User: The target is a PH domain-containing protein from a Saprospiraceae bacterium, possibly just one domain of it, and the binder is a nanobody.

Target sequence: MGDNLFPEYSEQFLEDADHEKKWLAIIQQRVEELLEKDPGLLFSHLYRLDVEESILQSILKNVSANQLPTAISEEIWKRQKARIMSRKNNPQGWILDSDF

Starting nanobody: QVQLVESGGGLVQPGGSLRLSCAASGSISSLLRTGWYRQAPGEQRESVASMFPGMPAQYADSVKGRFTISRDNAKNTVALQMNSLKPEDTAVYYCHAVRTENLQRNEYWGQGTQVTVSS

Computed backbone of the complex, before any changes:
Amino acid sequence: MGDNLFPEYSEQFLEDADHEKKWLAIIQQRVEELLEKDPGLLFSHLYRLDVEESILQSILKNVSANQLPTAISEEIWKRQKARIMSRKNNPQGWILDSDF
Amino acid sequence: QVQLVESGGGLVQPGGSLRLSCAASGSISSLLRTGWYRQAPGEQRESVASMFPGMPAQYADSVKGRFTISRDNAKNTVALQMNSLKPEDTAVYYCHAVRTENLQRNEYWGQGTQVTVSS
Repeated sequence: MGDNLFPEYSEQFLEDADHEKKWLAIIQQRVEELLEKDPGLLFSHLYRLDVEESILQSILKNVSANQLPTAISEEIWKRQKARIMSRKNNPQGWILDSDF
Repeated sequence: QVQLVESGGGLVQPGGSLRLSCAASGSISSLLRTGWYRQAPGEQRESVASMFPGMPAQYADSVKGRFTISRDNAKNTVALQMNSLKPEDTAVYYCHAVRTENLQRNEYWGQGTQVTVSS
């Protein structure tokens, strides 16, 4: 379950604005569901993505409740993009991590 | 709504220990963030310890290594274990929680429990 909580962003669509928008919409819907029904699952996954607690605390403090799914989804996107860029810059698998 | 009720405060000598407990009415599993704050006379209320579900706890630098926050979802409680207490830990301690439901965010505070560290 933890491996596939959110769909992975395919590298072949990097810099494809239409595909990114569709992916973010799916993520936003899923985040909204988890915030209501299982926040523990959501936040444990964010921890596995290396989203910093201080960022989440800032979002919770500063972002209106109805915009929380959007703000959190953008953080998920930032981590997915960072992982894609890391794999392209380090093809030897310097970051060997089964957590994600 | 969620009600928070603290217990476990009291008078203790420097170096002693206390365990604070916060009982929640309503499911703690729906809470996004739980924590403890404290306020000494004439001071602003400050964060002591907090946690998101599924993430490591965070602590103020002044209590790190001495205090431990924990959640018990089965008992619907949040606890703060306080060891190696110092006079500067004297304050009213408040349980705090944040809940989001139907895209509305609510904060809840307990009534506070006094901790006094004095010889």

What site does the nanobody meet?

Advisor: A mostly helical surface. Every structure and binding outcome here is computed, and none is measured. Numbering runs sequentially along each chain, without an antibody scheme.

The target offers hydrophobic L35, P39, F43, L56 and L60, alongside polar E53 and Q57. The nanobody's CDR2 loop covers much of this patch with F52, P53 and M55, while CDR1 and CDR3 add further contacts.

User: Is the G54I and Q58R variant expected to keep, gain or lose binding?

Advisor: Likely to lose binding. In CDR2, G54 only grazes the target's G40, F43, S44 and Y47, and Q58 rests against its E53. The variant cannot be placed reliably on the target. Isoleucine may crowd a spot that suits glycine, but either mutation could be responsible. The starting design remains the running best.

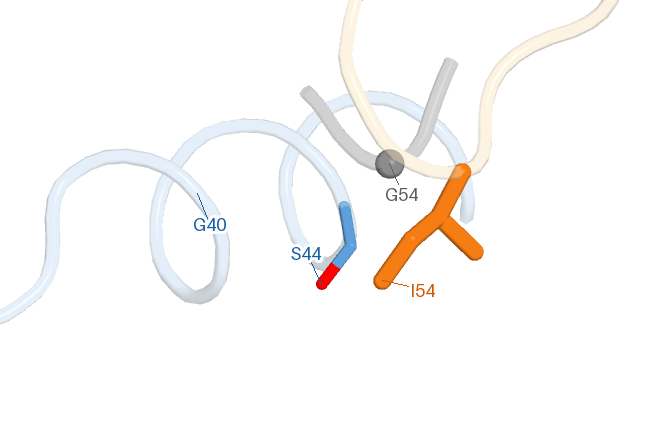
G54I near target G40 and S44, with the old side chain gray, the new one orange and target residues blue. Dashes in these pictures mark polar contacts in a single prediction; the text goes by what most predictions agree on, which may be fewer bonds.

User: Evaluate F52M: better binder, worse binder, or equivalent?

Advisor: A worse binder, by prediction, so F52 stays. Its ring lies against the target's F43, E53, L56, Q57 and L60, and with methionine no dependable binding arrangement emerges. A flexible chain is probably a poor substitute for a broad, rigid ring.

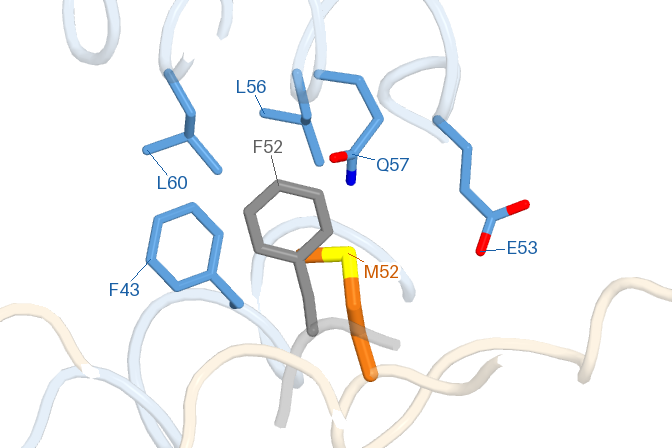
F52M with target F43, E53, L56, Q57 and L60.

User: Is L103I an upgrade?

Advisor: No, a predicted downgrade, and it is dropped. L103 in CDR3 leans on the target's E32 and N66, whereas the variant's placement is uncertain. Isoleucine branches closer to the backbone, which this loop may accommodate poorly.

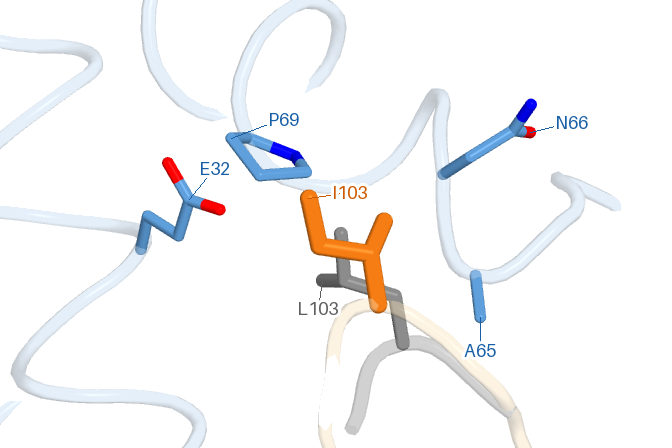
L103I with target E32, A65, N66 and P69.

User: How should P53V with L103G rank against the running best?

Advisor: Above it in predicted binding, and both mutations carry forward. V53 covers the target's P39, G40 and F43, as proline does. G103 gives up leucine's packing and only brushes target A65 and N66.

Elsewhere, binder M55 gains target Q57 and L60, and binder P56 gains E53. Binder L32 loses target L35 and P39, and binder R33 loses Q57. The nanobody may be settling more closely around CDR2, though neither mutation can be credited alone.

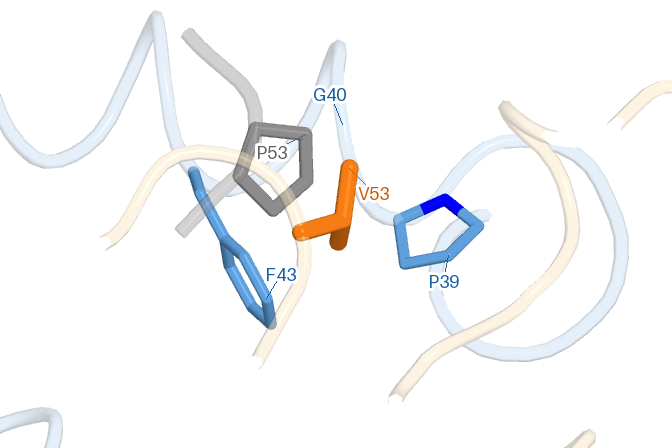
P53V with target P39, G40 and F43.

User: Is P56T a favourable change for binding?

Advisor: Yes, the predicted gain is large, making this the running best. P56 in CDR2 simply rests on the target's E53. T56 hydrogen-bonds through its backbone to target E53 and Q57, and through its side chain to E53. Binder M55 also gains packing against E53. Threonine supplies a backbone NH and a hydroxyl, both absent from proline, which plausibly explains the gain.

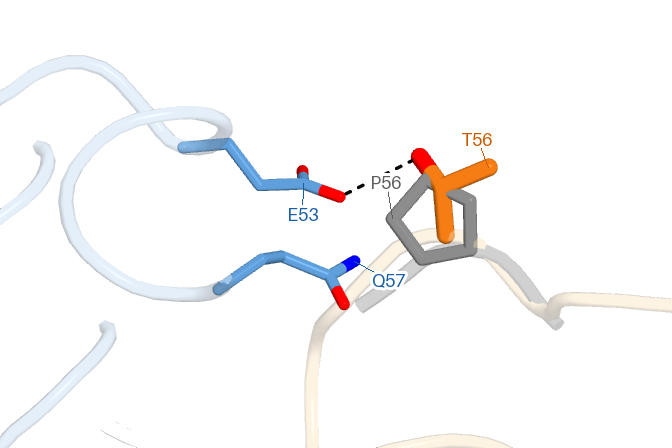
P56T with target E53 and Q57.

User: Should S29Y keep, gain or lose binding?

Advisor: It is expected to keep it, leaving the running best unchanged. Serine and tyrosine at this CDR1 position both just skim the target's D38, P39 and G40, so the ring apparently finds little to grip.

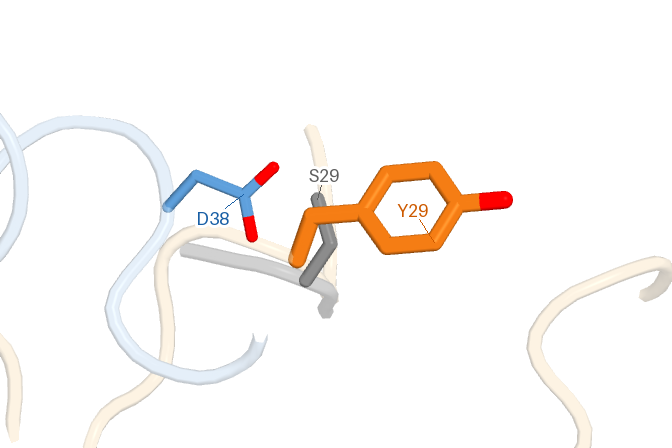
S29Y near target D38.

User: Does R105W make a better, worse or equivalent binder?

Advisor: Equivalent, as modelled, so R105 stays. This CDR3 arginine hydrogen-bonds to the target backbone at L60 and V63 and touches A65. Tryptophan instead lies against A65 and L68. Meanwhile, binder L32 gains target P39, and binder T100 bonds to the backbone of target L35. The new contacts may offset the lost bonds.

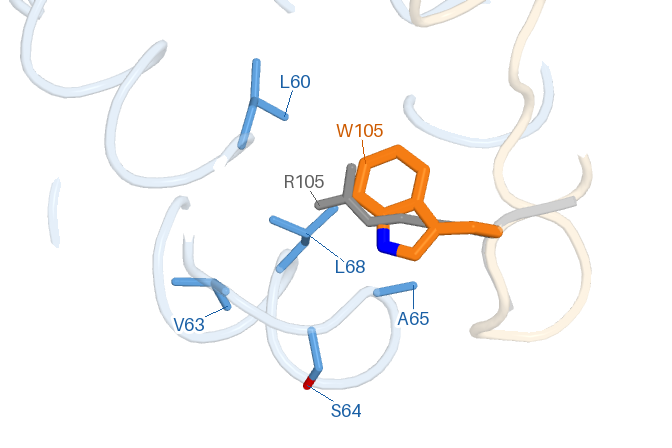
R105W with target L60, V63, S64, A65 and L68.

User: Would F52S be an upgrade?

Advisor: No, a large predicted downgrade, and it is discarded. In the running best, F52 sits against the target's L60 and K61, while the serine variant has no reliable placement. Small, polar serine presumably leaves that surface uncovered. Together with F52M, this suggests that the ring matters.

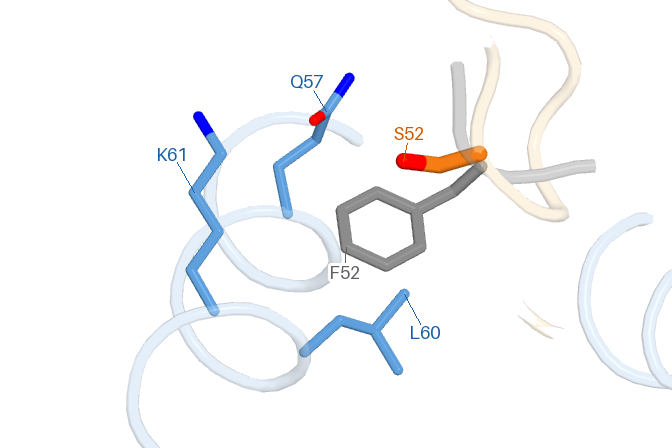
F52S laid onto the earlier design's pose, with target Q57, L60 and K61.

User: Where does S30T rank against the running best?

Advisor: Level with it in the predictions, so S30 stays. Either residue in CDR1 makes only glancing contact with the target's E36, K37 and P39. Binder R99 loses its hydrogen bond to the backbone of E36, at no evident cost.

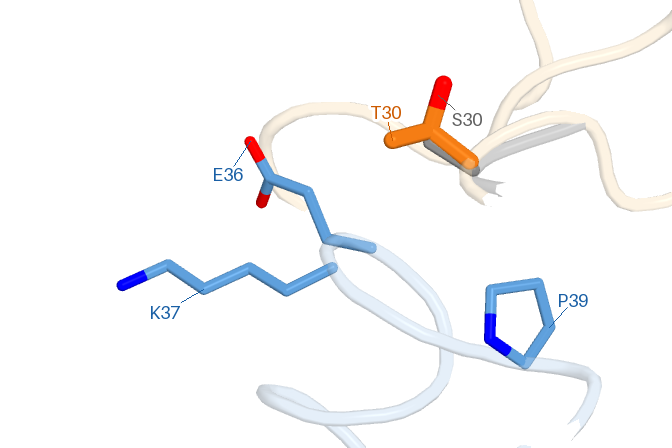
S30T with target E36, K37 and P39.

User: Is T56P with Q104L favourable?

Advisor: No, it is predicted to be strongly unfavourable, and neither is kept. Proline replaces the hydrogen bonds to target E53 and Q57 with simple packing on E53, and binder M55 loses target F43. Position 104 in CDR3 hardly reaches target A65 with either residue. Given the effect of P56T alone, its reversal is the likely main cause.

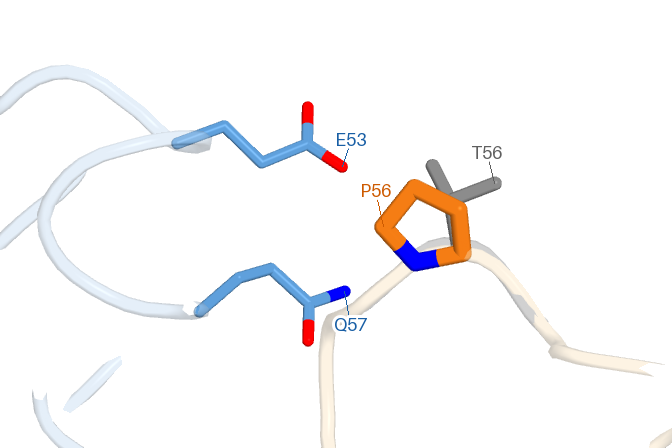
T56P with target E53 and Q57.

User: Is S29N expected to keep, gain or lose binding?

Advisor: Likely to keep it, and the running best stands. Asparagine, like serine, stays at the fringe of the target's D38, P39 and G40, and its amide gains no hydrogen bond to them.

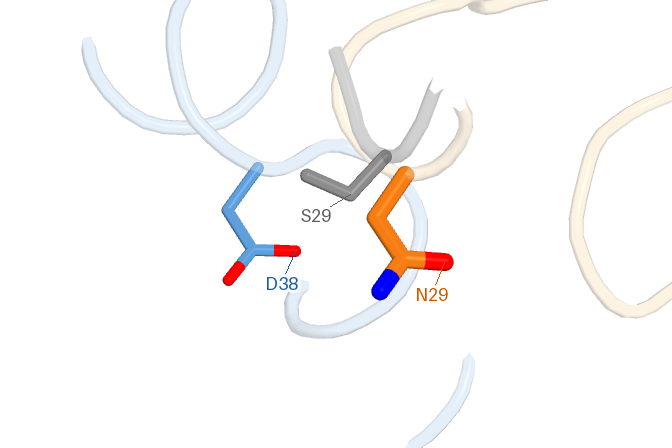
S29N near target D38.

User: Evaluate S29D: better, worse or equivalent?

Advisor: Equivalent in predicted binding, so S29 remains. Aspartate grazes the same target residues as serine. A negative charge might repel target D38, but the contact seems too slight to matter.

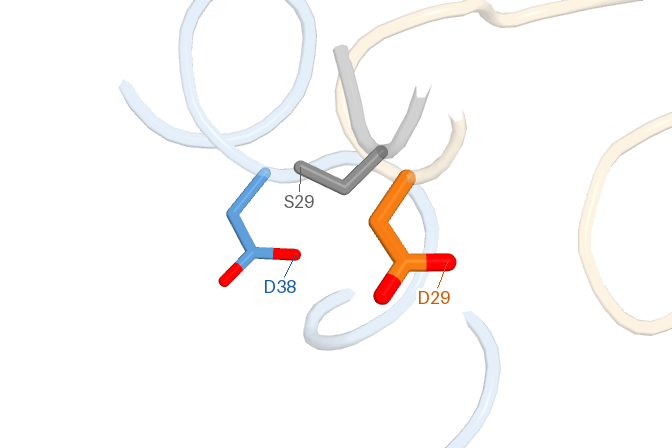
S29D near target D38.

User: Is L31F with T100A an upgrade?

Advisor: No, a computed downgrade, and both are dropped. Position 31 in CDR1 scarcely meets the target's P39 before or after. T100 in CDR3 presses on target L35, whereas alanine only brushes L35 and E36. Binder R105 also loses target A65. Reduced packing on L35 may contribute, but an effect of the bulkier F31 cannot be excluded.

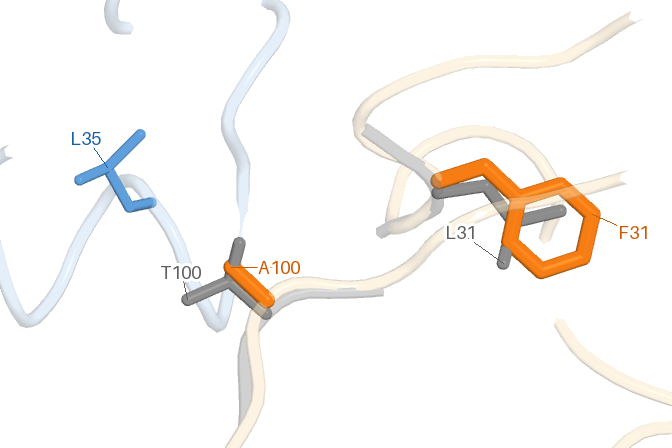
T100A and L31F with target L35.

User: How should V53K with R105G rank against the running best?

Advisor: Far below it, by prediction, so neither carries forward. V53 covers the target's P39, G40 and F43, and R105 bonds to its backbone at L60 and V63. The variant yields no trustworthy complex. Lysine would bring charge to a nonpolar patch, and glycine removes the bonding side chain, so either could be to blame.

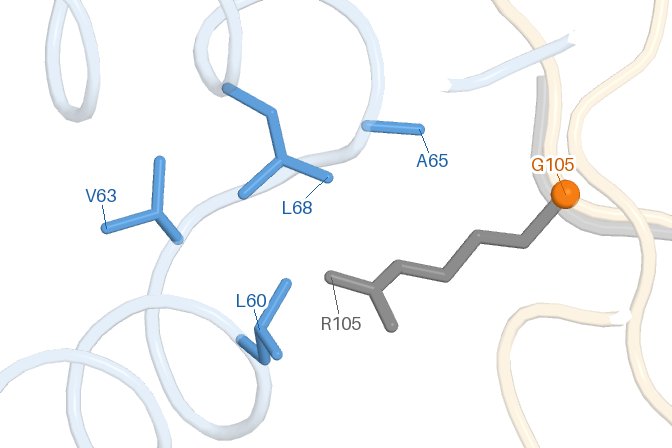
R105G laid onto the earlier design's pose, with target L60, V63, A65 and L68.

User: Is L32V with T100N favourable?

Advisor: Neutral, as modelled, and the running best is unchanged. V32 in CDR1 keeps target F43 and adds P39, while N100 trades packing on target L35 for faint contact with L35, E36 and L68. Binder F52 gains target Q57, but binder R105 loses its bond to L60, and binder E101 comes near the target's like-charged E36. These gains and losses may cancel.

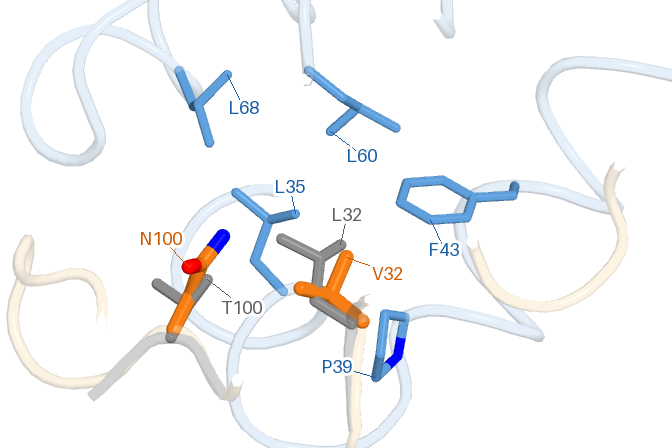
L32V and T100N with target L35, P39, F43, L60 and L68.

User: Should M55L with T100I keep, gain or lose binding?

Advisor: It is expected to gain binding, and becomes the running best. L55 retains methionine's contacts with target F43, E53, L56 and Q57, but not L60. I100 rests on target L35, as threonine does, and binder R105 loses target A65. The contacts alone do not explain the gain. Leucine is less flexible than methionine, and isoleucine is a more hydrophobic partner for L35, so either might help.

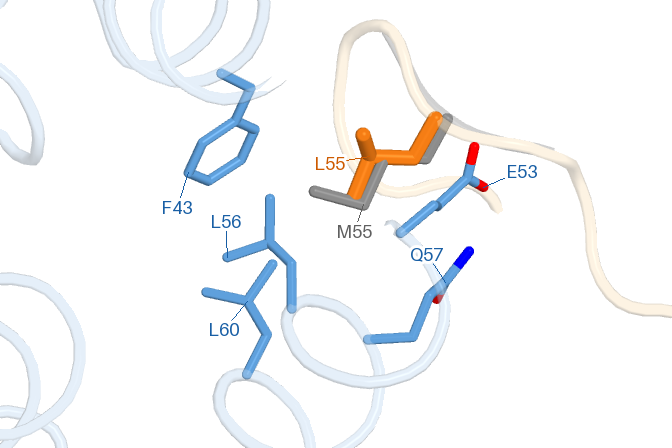
M55L with target F43, E53, L56, Q57 and L60.

User: Which design is best overall?

Advisor: The one carrying P53V, M55L, P56T, T100I and L103G. It is predicted to bind far better than the start, with a confidently modelled interface.

Its sequence: QVQLVESGGGLVQPGGSLRLSCAASGSISSLLRTGWYRQAPGEQRESVASMFVGLTAQYADSVKGRFTISRDNAKNTVALQMNSLKPEDTAVYYCHAVRIENGQRNEYWGQGTQVTVSS

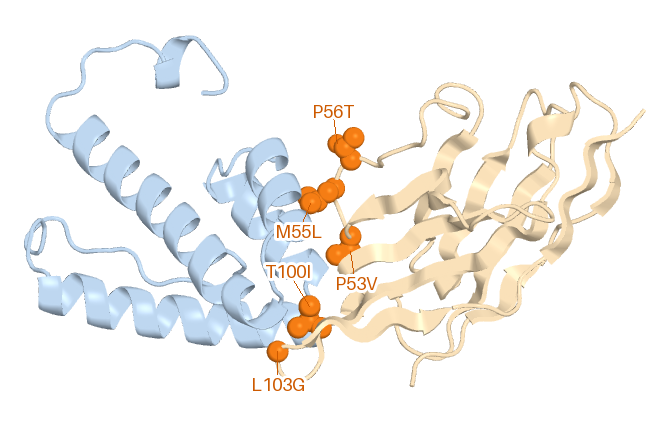
The whole final complex, with the target pale blue, the binder pale orange and side chains that differ from the start as orange spheres.

User: What does this target want from a binder?

Advisor: The predictions favour a hydrophobic CDR2 with a hydrogen-bonding edge. The clearest evidence is for aromatic F52 against target L60 and K61, and for T56 bonding to target E53 and Q57. Nonpolar V53 and L55 around target F43, I100 on target L35, and a small G103 also appear suitable, though each arrives in a paired mutation.

Binder L32 adds packing on F43, R99 and N102 hydrogen-bond to target E36, and R105 bonds to the target backbone, though tryptophan there does about as well. The substitutions tried at binder positions 29 and 30 make little difference.

The predictions argue against losing the ring at binder position 52, proline at 56 and isoleucine at 103. They also disfavour G54I with Q58R, L31F with T100A, and V53K with R105G, without showing which member of each pair is responsible.